Q: The target is a DUF1858 domain-containing protein from Bacteroidota, possibly just one domain of it: MSHKLLMITPKTRVGELLEAYPALEQVLIDISPVFAKLKNPVLRRTVAKVATLQQAAIIGNMPVENLVNHLRLAVGQDQMSESAGDEDYLSANPPEWFHNEAILPHFDATVMINRGENPMNEILSHAKRLSGDQIFELVTPFVPAPIIGILKEKGFQVWSLQALGQVKTYIRKCQE

The starting binder is a nanobody: EVQLVESGGGLVQAGGSLRLSCVASGIIYKMDLAAWYRQPPGNERDWVATIYGGFTFYADSVKGRFTVSRDNAKNTLYLQMNSLEPEDTATYYCWDLDNDIWGQGTLVTVSS

Structure prediction before any mutation:
Amino acid sequence: MSHKLLMITPKTRVGELLEAYPALEQVLIDISPVFAKLKNPVLRRTVAKVATLQQAAIIGNMPVENLVNHLRLAVGQDQMSESAGDEDYLSANPPEWFHNEAILPHFDATVMINRGENPMNEILSHAKRLSGDQIFELVTPFVPAPIIGILKEKGFQVWSLQALGQVKTYIRKCQE
Amino acid sequence: EVQLVESGGGLVQAGGSLRLSCVASGIIYKMDLAAWYRQPPGNERDWVATIYGGFTFYADSVKGRFTVSRDNAKNTLYLQMNSLEPEDTATYYCWDLDNDIWGQGTLVTVSS
Repeated sequence: MSHKLLMITPKTRVGELLEAYPALEQVLIDISPVFAKLKNPVLRRTVAKVATLQQAAIIGNMPVENLVNHLRLAVGQDQMSESAGDEDYLSANPPEWFHNEAILPHFDATVMINRGENPMNEILSHAKRLSGDQIFELVTPFVPAPIIGILKEKGFQVWSLQALGQVKTYIRKCQE
Repeated sequence: EVQLVESGGGLVQAGGSLRLSCVASGIIYKMDLAAWYRQPPGNERDWVATIYGGFTFYADSVKGRFTVSRDNAKNTLYLQMNSLEPEDTATYYCWDLDNDIWGQGTLVTVSS
């Protein structure tokens, strides 16, 4: 299954969002019944291709921050619906490989993401330069599920911790 | 029963302008989600523009040249077409998407 690299922002287009995360169609409808119109295939191939989440929030009579945060959370919840066994990167307890003393590279992507920019290349660059037991600390405004999926496929160990309005994701190269 | 009637079509030279109107006749209702489509000769209908929730949305081929607007007091949808090109030649249709009602169309011919 391909991972989508779409970071959800106010500038994200509705059609783009639903291509990346098809399950969000029902989430949108649950947020407001005005979004039930997205089931109309004519609107999906016309308006949805150009309308942003900012415009959708105004149509749905809500602050764009509330809409975007709800969708970002749902993407994390959608990933958490799988088996919680070996791949539960959101565990409350730190994994055995985590220690504060090893944290060296740090990247806060929050401002970049909130402006609608995609930090993927910067994040992958930091991860690629990791050596030994170094731990990369990534800060985002929400669980960066697409990035986590790609890092796990590339052989990195990942653990995320949610704290007051931020998510910290810790990344280390697999020792195996 | 509601019918949509387009008007304002005609022959215009390239670079010219036309304003199309779409009036709902019969009973007054809101055109909250309405669109303009066009059918070039021998081709399928193509999306032109949509008005929804106070926002306007355009196909790439007409963006910057066409403007859709609505006058709620007159229950009328407008399409202002500027900088017309021969490829804009088509029958233009008004569509109320919520009620799935189409107008009969108005022909626009753009000569070179």

Where do they meet?

A: At a mostly helical site. Target V34, V42, L43, V47, V50, A51, I58 and I59 offer hydrophobic surface, alongside positively charged K37 and polar S32, N40, T46 and Q55. Numbering is sequential along each chain, with no antibody scheme. All structures and outcomes here are computed, not measured.

Q: The first candidate changes F to H at position 55 and F to I at position 57, in CDR2. Binder F55 touches target Q55, I58 and I59, while F57 covers target V47, V50, A51 and Q55. Is binding enhanced?

A: No, predicted binding is greatly diminished. The candidate has no reliable pose, so its contacts are unknown. Losing both phenyl rings probably leaves this hydrophobic patch poorly covered.

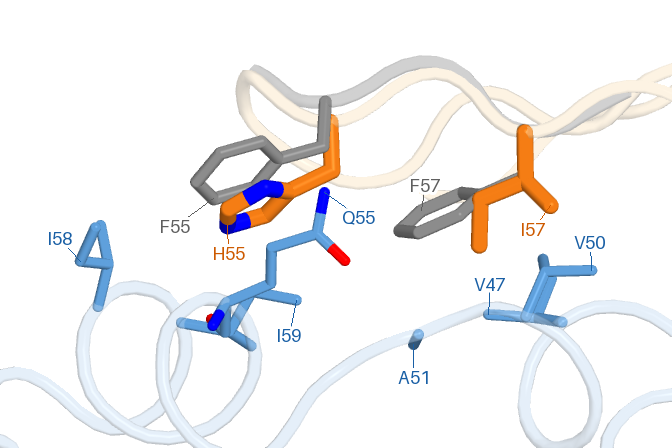
F to H at position 55 and F to I at position 57 (old side chains gray, new orange), laid onto the earlier pose beside target V47, V50, Q55 and I59 (blue). Here and below, any dashes link polar atoms that lie close in one sampled model; the discussion ignores those that don't recur across predictions.

Q: Should I prioritize replacing those same rings with F to L at position 55 and F to Y at position 57?

A: No, predicted binding falls sharply, again without a dependable pose. Tyrosine's hydroxyl may be hard to bury here, but its effect cannot be separated from leucine's.

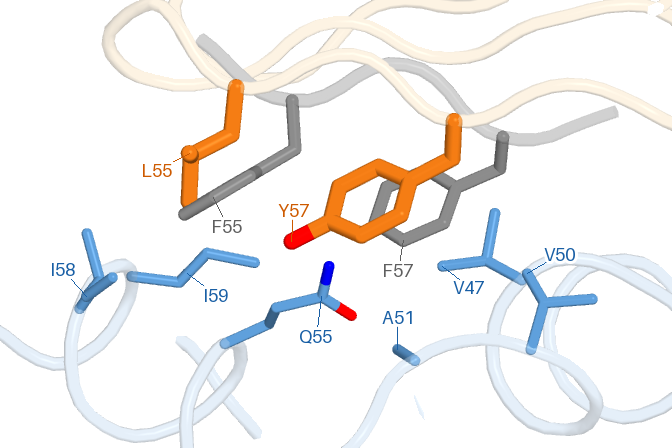
F to L at position 55 and F to Y at position 57, with target V47, V50, Q55 and I59.

Q: Take Y to L at position 52 with G to R at position 53. Binder Y52 rests against target K37 and I59, and G53 only grazes that I59. Does this candidate or the baseline bind more tightly?

A: The candidate is predicted to, and it becomes the baseline. Binder L52 keeps target K37 but leaves I59, while R53 reaches target V34. Binder F57 gains target I59, and F55 loses target Q55. Arginine's long stem may cover surface that glycine cannot, though either substitution could be responsible.

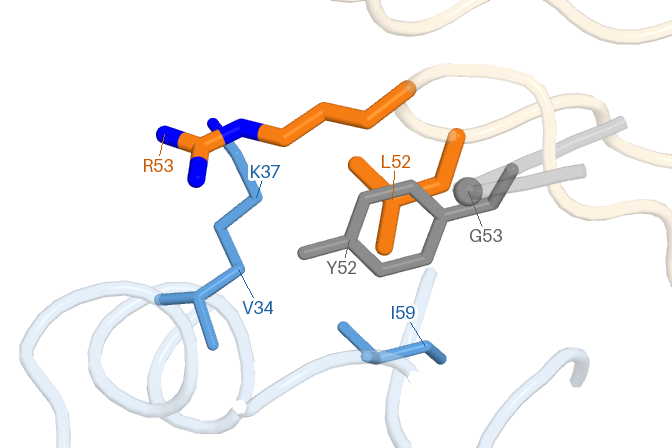
Y to L at position 52 and G to R at position 53, with target V34, K37 and I59.

Q: Binder L52 now touches target K37, and L97, in CDR3, touches target V42. Is binding gained or reduced with L to H at position 52 and L to D at position 97?

A: Greatly reduced, in the prediction, and no trustworthy complex emerges. Two hydrophobic contact residues turn polar together, which plausibly costs too much packing.

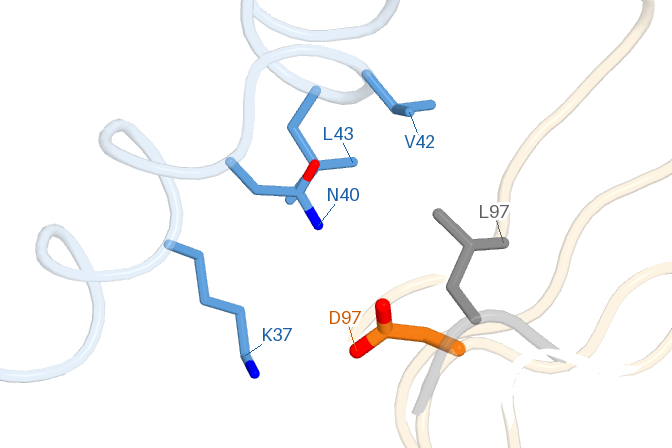
L to D at position 97, laid onto the earlier pose near target K37, N40, V42 and L43.

Q: How is recognition altered by L to D at position 97 with D to N at position 100? The leucine meets target V42, while binder D100 has no stable partner on the target.

A: Predicted recognition worsens. Binder D97 hydrogen-bonds to target N40, and N100 stays unengaged. The new bond may not repay the lost hydrophobic contact in this setting.

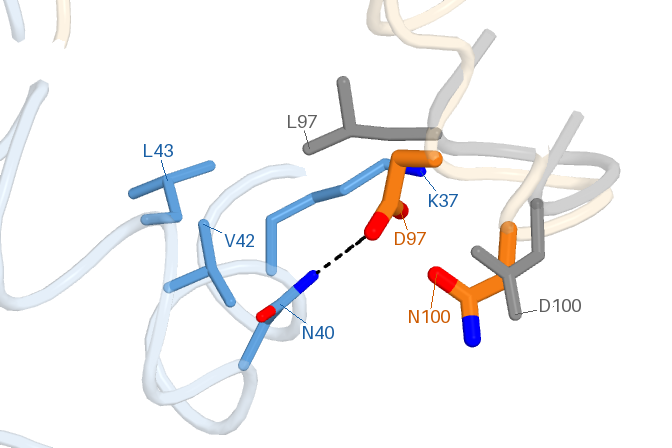
L to D at position 97 and D to N at position 100, with target K37, N40, V42 and L43.

Q: What verdict would you give L to N at position 97, replacing the same leucine beside target V42, again with D to N at position 100?

A: Unfavourable; modelled binding goes down. Binder N97 also hydrogen-bonds to target N40. Since the neutral amide loses too, aspartate's charge is unlikely to be the whole explanation for the previous result.

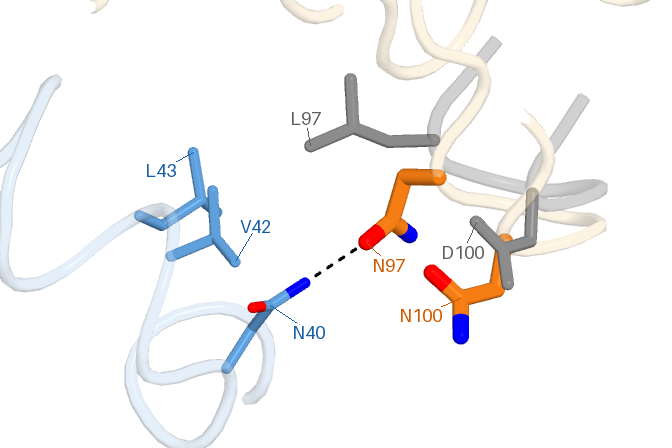
L to N at position 97 and D to N at position 100, with target N40, V42 and L43.

Q: Is binding enhanced by L to H at position 52 alone, where leucine lies against target K37?

A: No, it is predicted to be greatly diminished, with no reliable placement on the target. Polar histidine may suit lysine's hydrocarbon stem less well than leucine does. This substitution alone could account for the earlier collapse of the pair containing it.

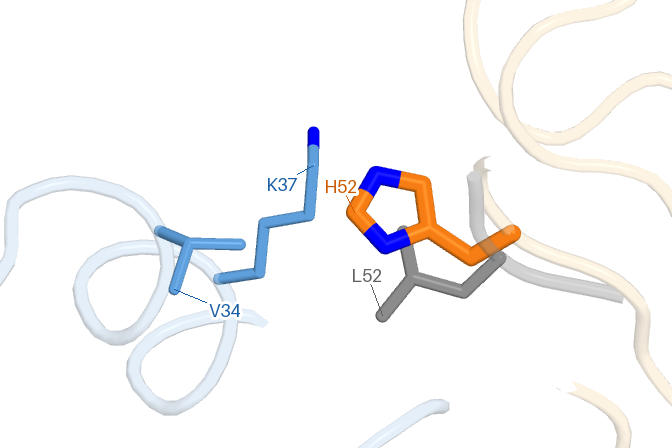
L to H at position 52, laid onto the earlier pose beside target V34 and K37.

Q: Should I prioritize L to F at position 52 with L to D at position 97? Those leucines contact target K37 and V42, respectively.

A: No, expected binding falls. Yet binder F52 touches target V34 and K37, and D97 forms a salt bridge with target K37 and a hydrogen bond to N40. These contacts do not explain the loss.

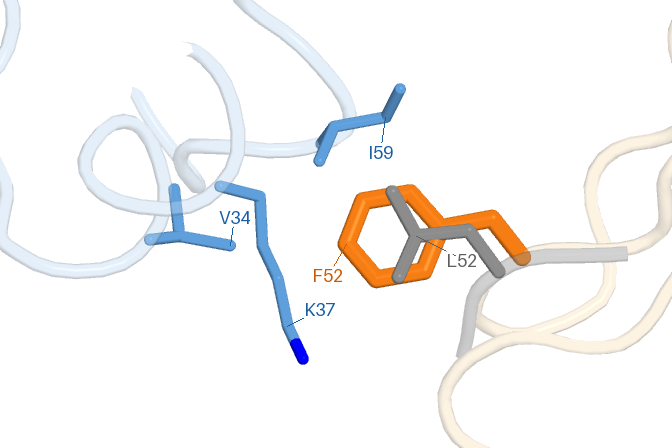
L to F at position 52, with target V34, K37 and I59.

Q: Consider F to V at position 55 with L to D at position 97. Binder F55 sits on target I58 and I59, and L97 on target V42. Which binds more tightly, candidate or baseline?

A: The candidate, by prediction, so both substitutions carry forward. Binder V55 contacts target Q55, I58 and I59, while D97 pairs with target K37 and hydrogen-bonds to N40. Binder L52 and R53 now reach target I59, with R53 also hydrogen-bonding to its backbone. Binder W47 loses target V50, and W95 loses target V42.

The earlier candidates with D97 all lose, which suggests that the smaller valine helps, perhaps by letting CDR2 settle closer. No candidate isolates it, however.

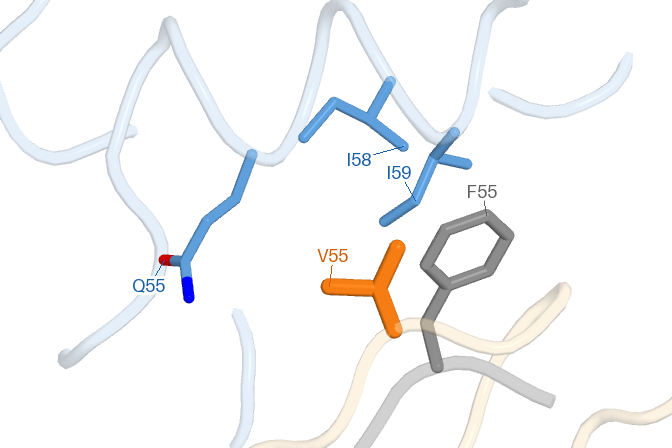
F to V at position 55, with target Q55, I58 and I59.

Q: Binder R53 now holds target V34 and I59, and F57 spans target V47, V50, A51, Q55 and I59. Is binding gained or reduced with R to G at position 53 and F to L at position 57?

A: Reduced, as modelled. Binder G53 merely brushes target I58, and L57 keeps only target V47, V50 and A51. Binder W47 regains target V50, but L52 loses target K37 and D97 loses its bond to target N40. The smaller side chains probably cover too little surface.

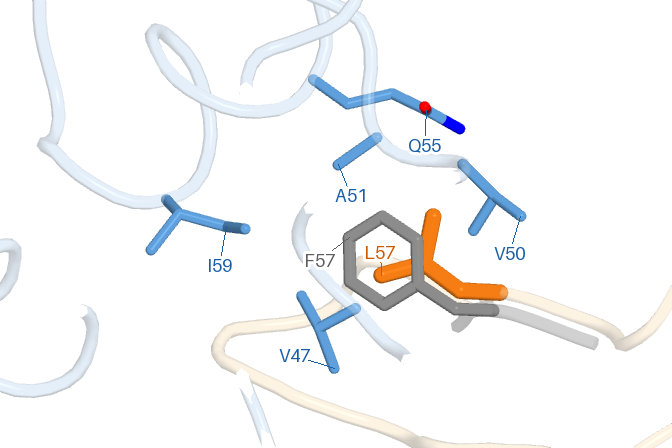
F to L at position 57, with target V47, V50, A51, Q55 and I59.

Q: How does R to H at position 53 with W to N at position 95 alter recognition? The arginine contacts target V34 and I59, while the CDR3 tryptophan only skims target N40.

A: Predicted recognition is about the same, so the baseline stays. Binder H53 keeps both partners without the backbone bond, and N95 makes no lasting contact. Binder D97 trades its side-chain bonds for a backbone hydrogen bond to target N40 and contact with V42, and binder L33 loses target K37. Packing at position 53 may matter more than arginine's hydrogen bond.

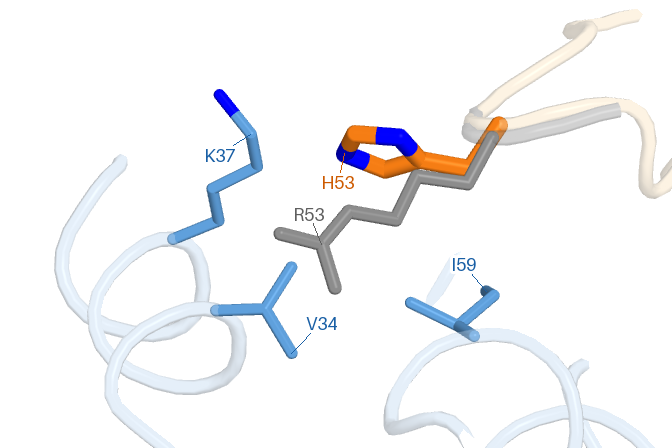
R to H at position 53, with target V34, K37 and I59.

Q: What is your verdict on F to Q at position 57 with D to Q at position 98? The ring covers the patch around target V47 and I59, and the aspartate forms a salt bridge with target K37.

A: Strongly unfavourable; computed binding drops steeply, and the pose is uncertain. Removing a hydrophobic anchor and a charge pair together is the likely cause, with their shares unknown.

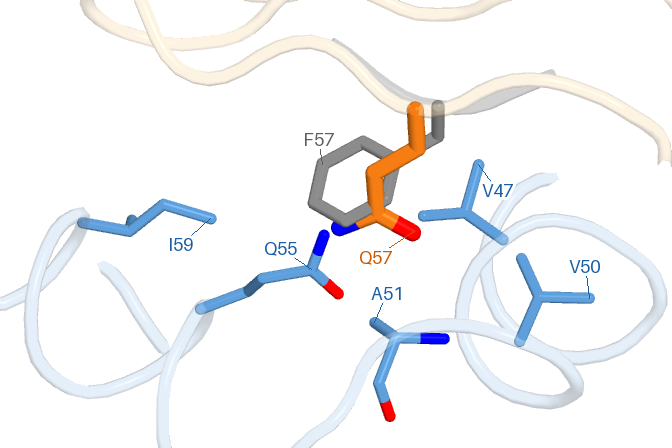
F to Q at position 57, with target V47, V50, A51, Q55 and I59.

Q: Is binding enhanced by T to S at position 50 with R to G at position 53? Binder T50 leans on target V47, and R53 on target V34 and I59.

A: No, predicted binding is diminished. Binder S50 hardly reaches target V47, and G53 has no consistent contact. Both candidates that restore glycine lose, which points to a need for a side chain at position 53, though each carries another substitution.

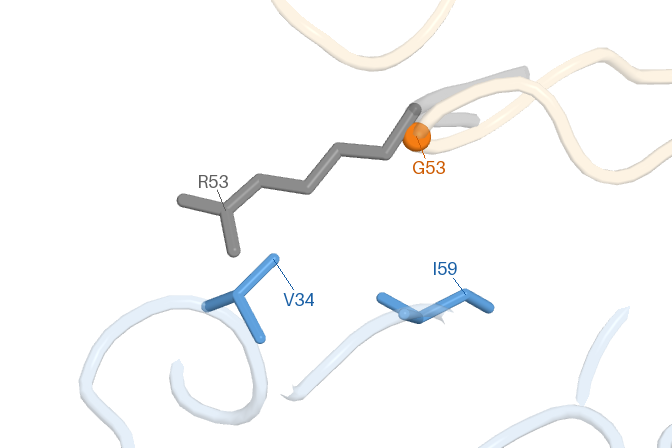
R to G at position 53, with target V34 and I59.

Q: Should I prioritize A to M at position 34? This CDR1 alanine has no regular contact with the target.

A: Yes, predicted binding rises, and this becomes the baseline. Binder M34 makes no regular contact either, but W95 now rests on target L43. The effect is presumably indirect, with methionine perhaps filling space in the binder and supporting the tryptophan.

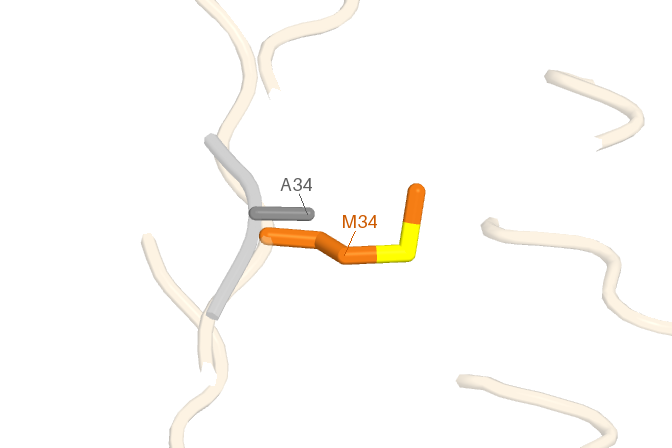
A to M at position 34, with no target residue close enough to be drawn.

Q: Take V to Y at position 55 with D to Y at position 98. Binder V55 touches target Q55, I58 and I59, and D98 pairs with target K37. Does candidate or baseline bind more tightly?

A: The baseline, by a wide predicted margin. Binder Y55 keeps only target I58 and I59, and Y98 is disengaged. Binder L52 and R53 lose target I59, including the backbone bond. Binder D32 picks up a salt bridge to target K37, and W47 gains target V47 and V50, without making up the loss. The bulky ring may push CDR2 away, and losing D98 may add to the cost.

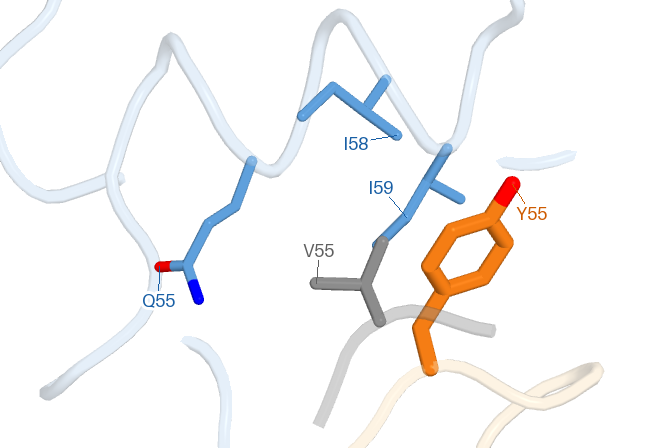
V to Y at position 55, with target Q55, I58 and I59.

Q: Which design is best overall?

A: The one carrying M34, L52, R53, V55 and D97: EVQLVESGGGLVQAGGSLRLSCVASGIIYKMDLMAWYRQPPGNERDWVATILRGVTFYADSVKGRFTVSRDNAKNTLYLQMNSLEPEDTATYYCWDDDNDIWGQGTLVTVSS

It is predicted to bind far better than the starting nanobody, with a confidently modelled interface.

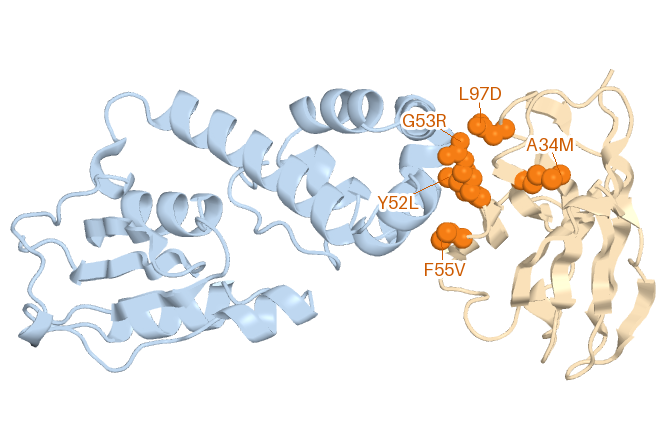
The whole final complex, target pale blue and binder pale orange, with side chains that differ from the start as orange spheres.

Q: What does this target want from a binder?

A: The predictions favour close hydrophobic packing from CDR2: F57 across the patch around target V47 and I59, compact V55 beside target I58, and L52 against target K37 and I59. Position 53 seems to need a side chain that reaches target V34 and I59, as arginine and histidine do. Binder L33, W47, T50 and W95 extend the packing over target L43, T46 and V47, with binder M34 apparently helping indirectly.

In CDR3, they favour acidic D97 and D98 facing target K37, although D97 appears in an improvement only alongside V55. They argue most directly against histidine at position 52. On the less certain evidence of paired substitutions, they also discourage replacing F57 or D98, returning to glycine at position 53, or putting tyrosine at position 55.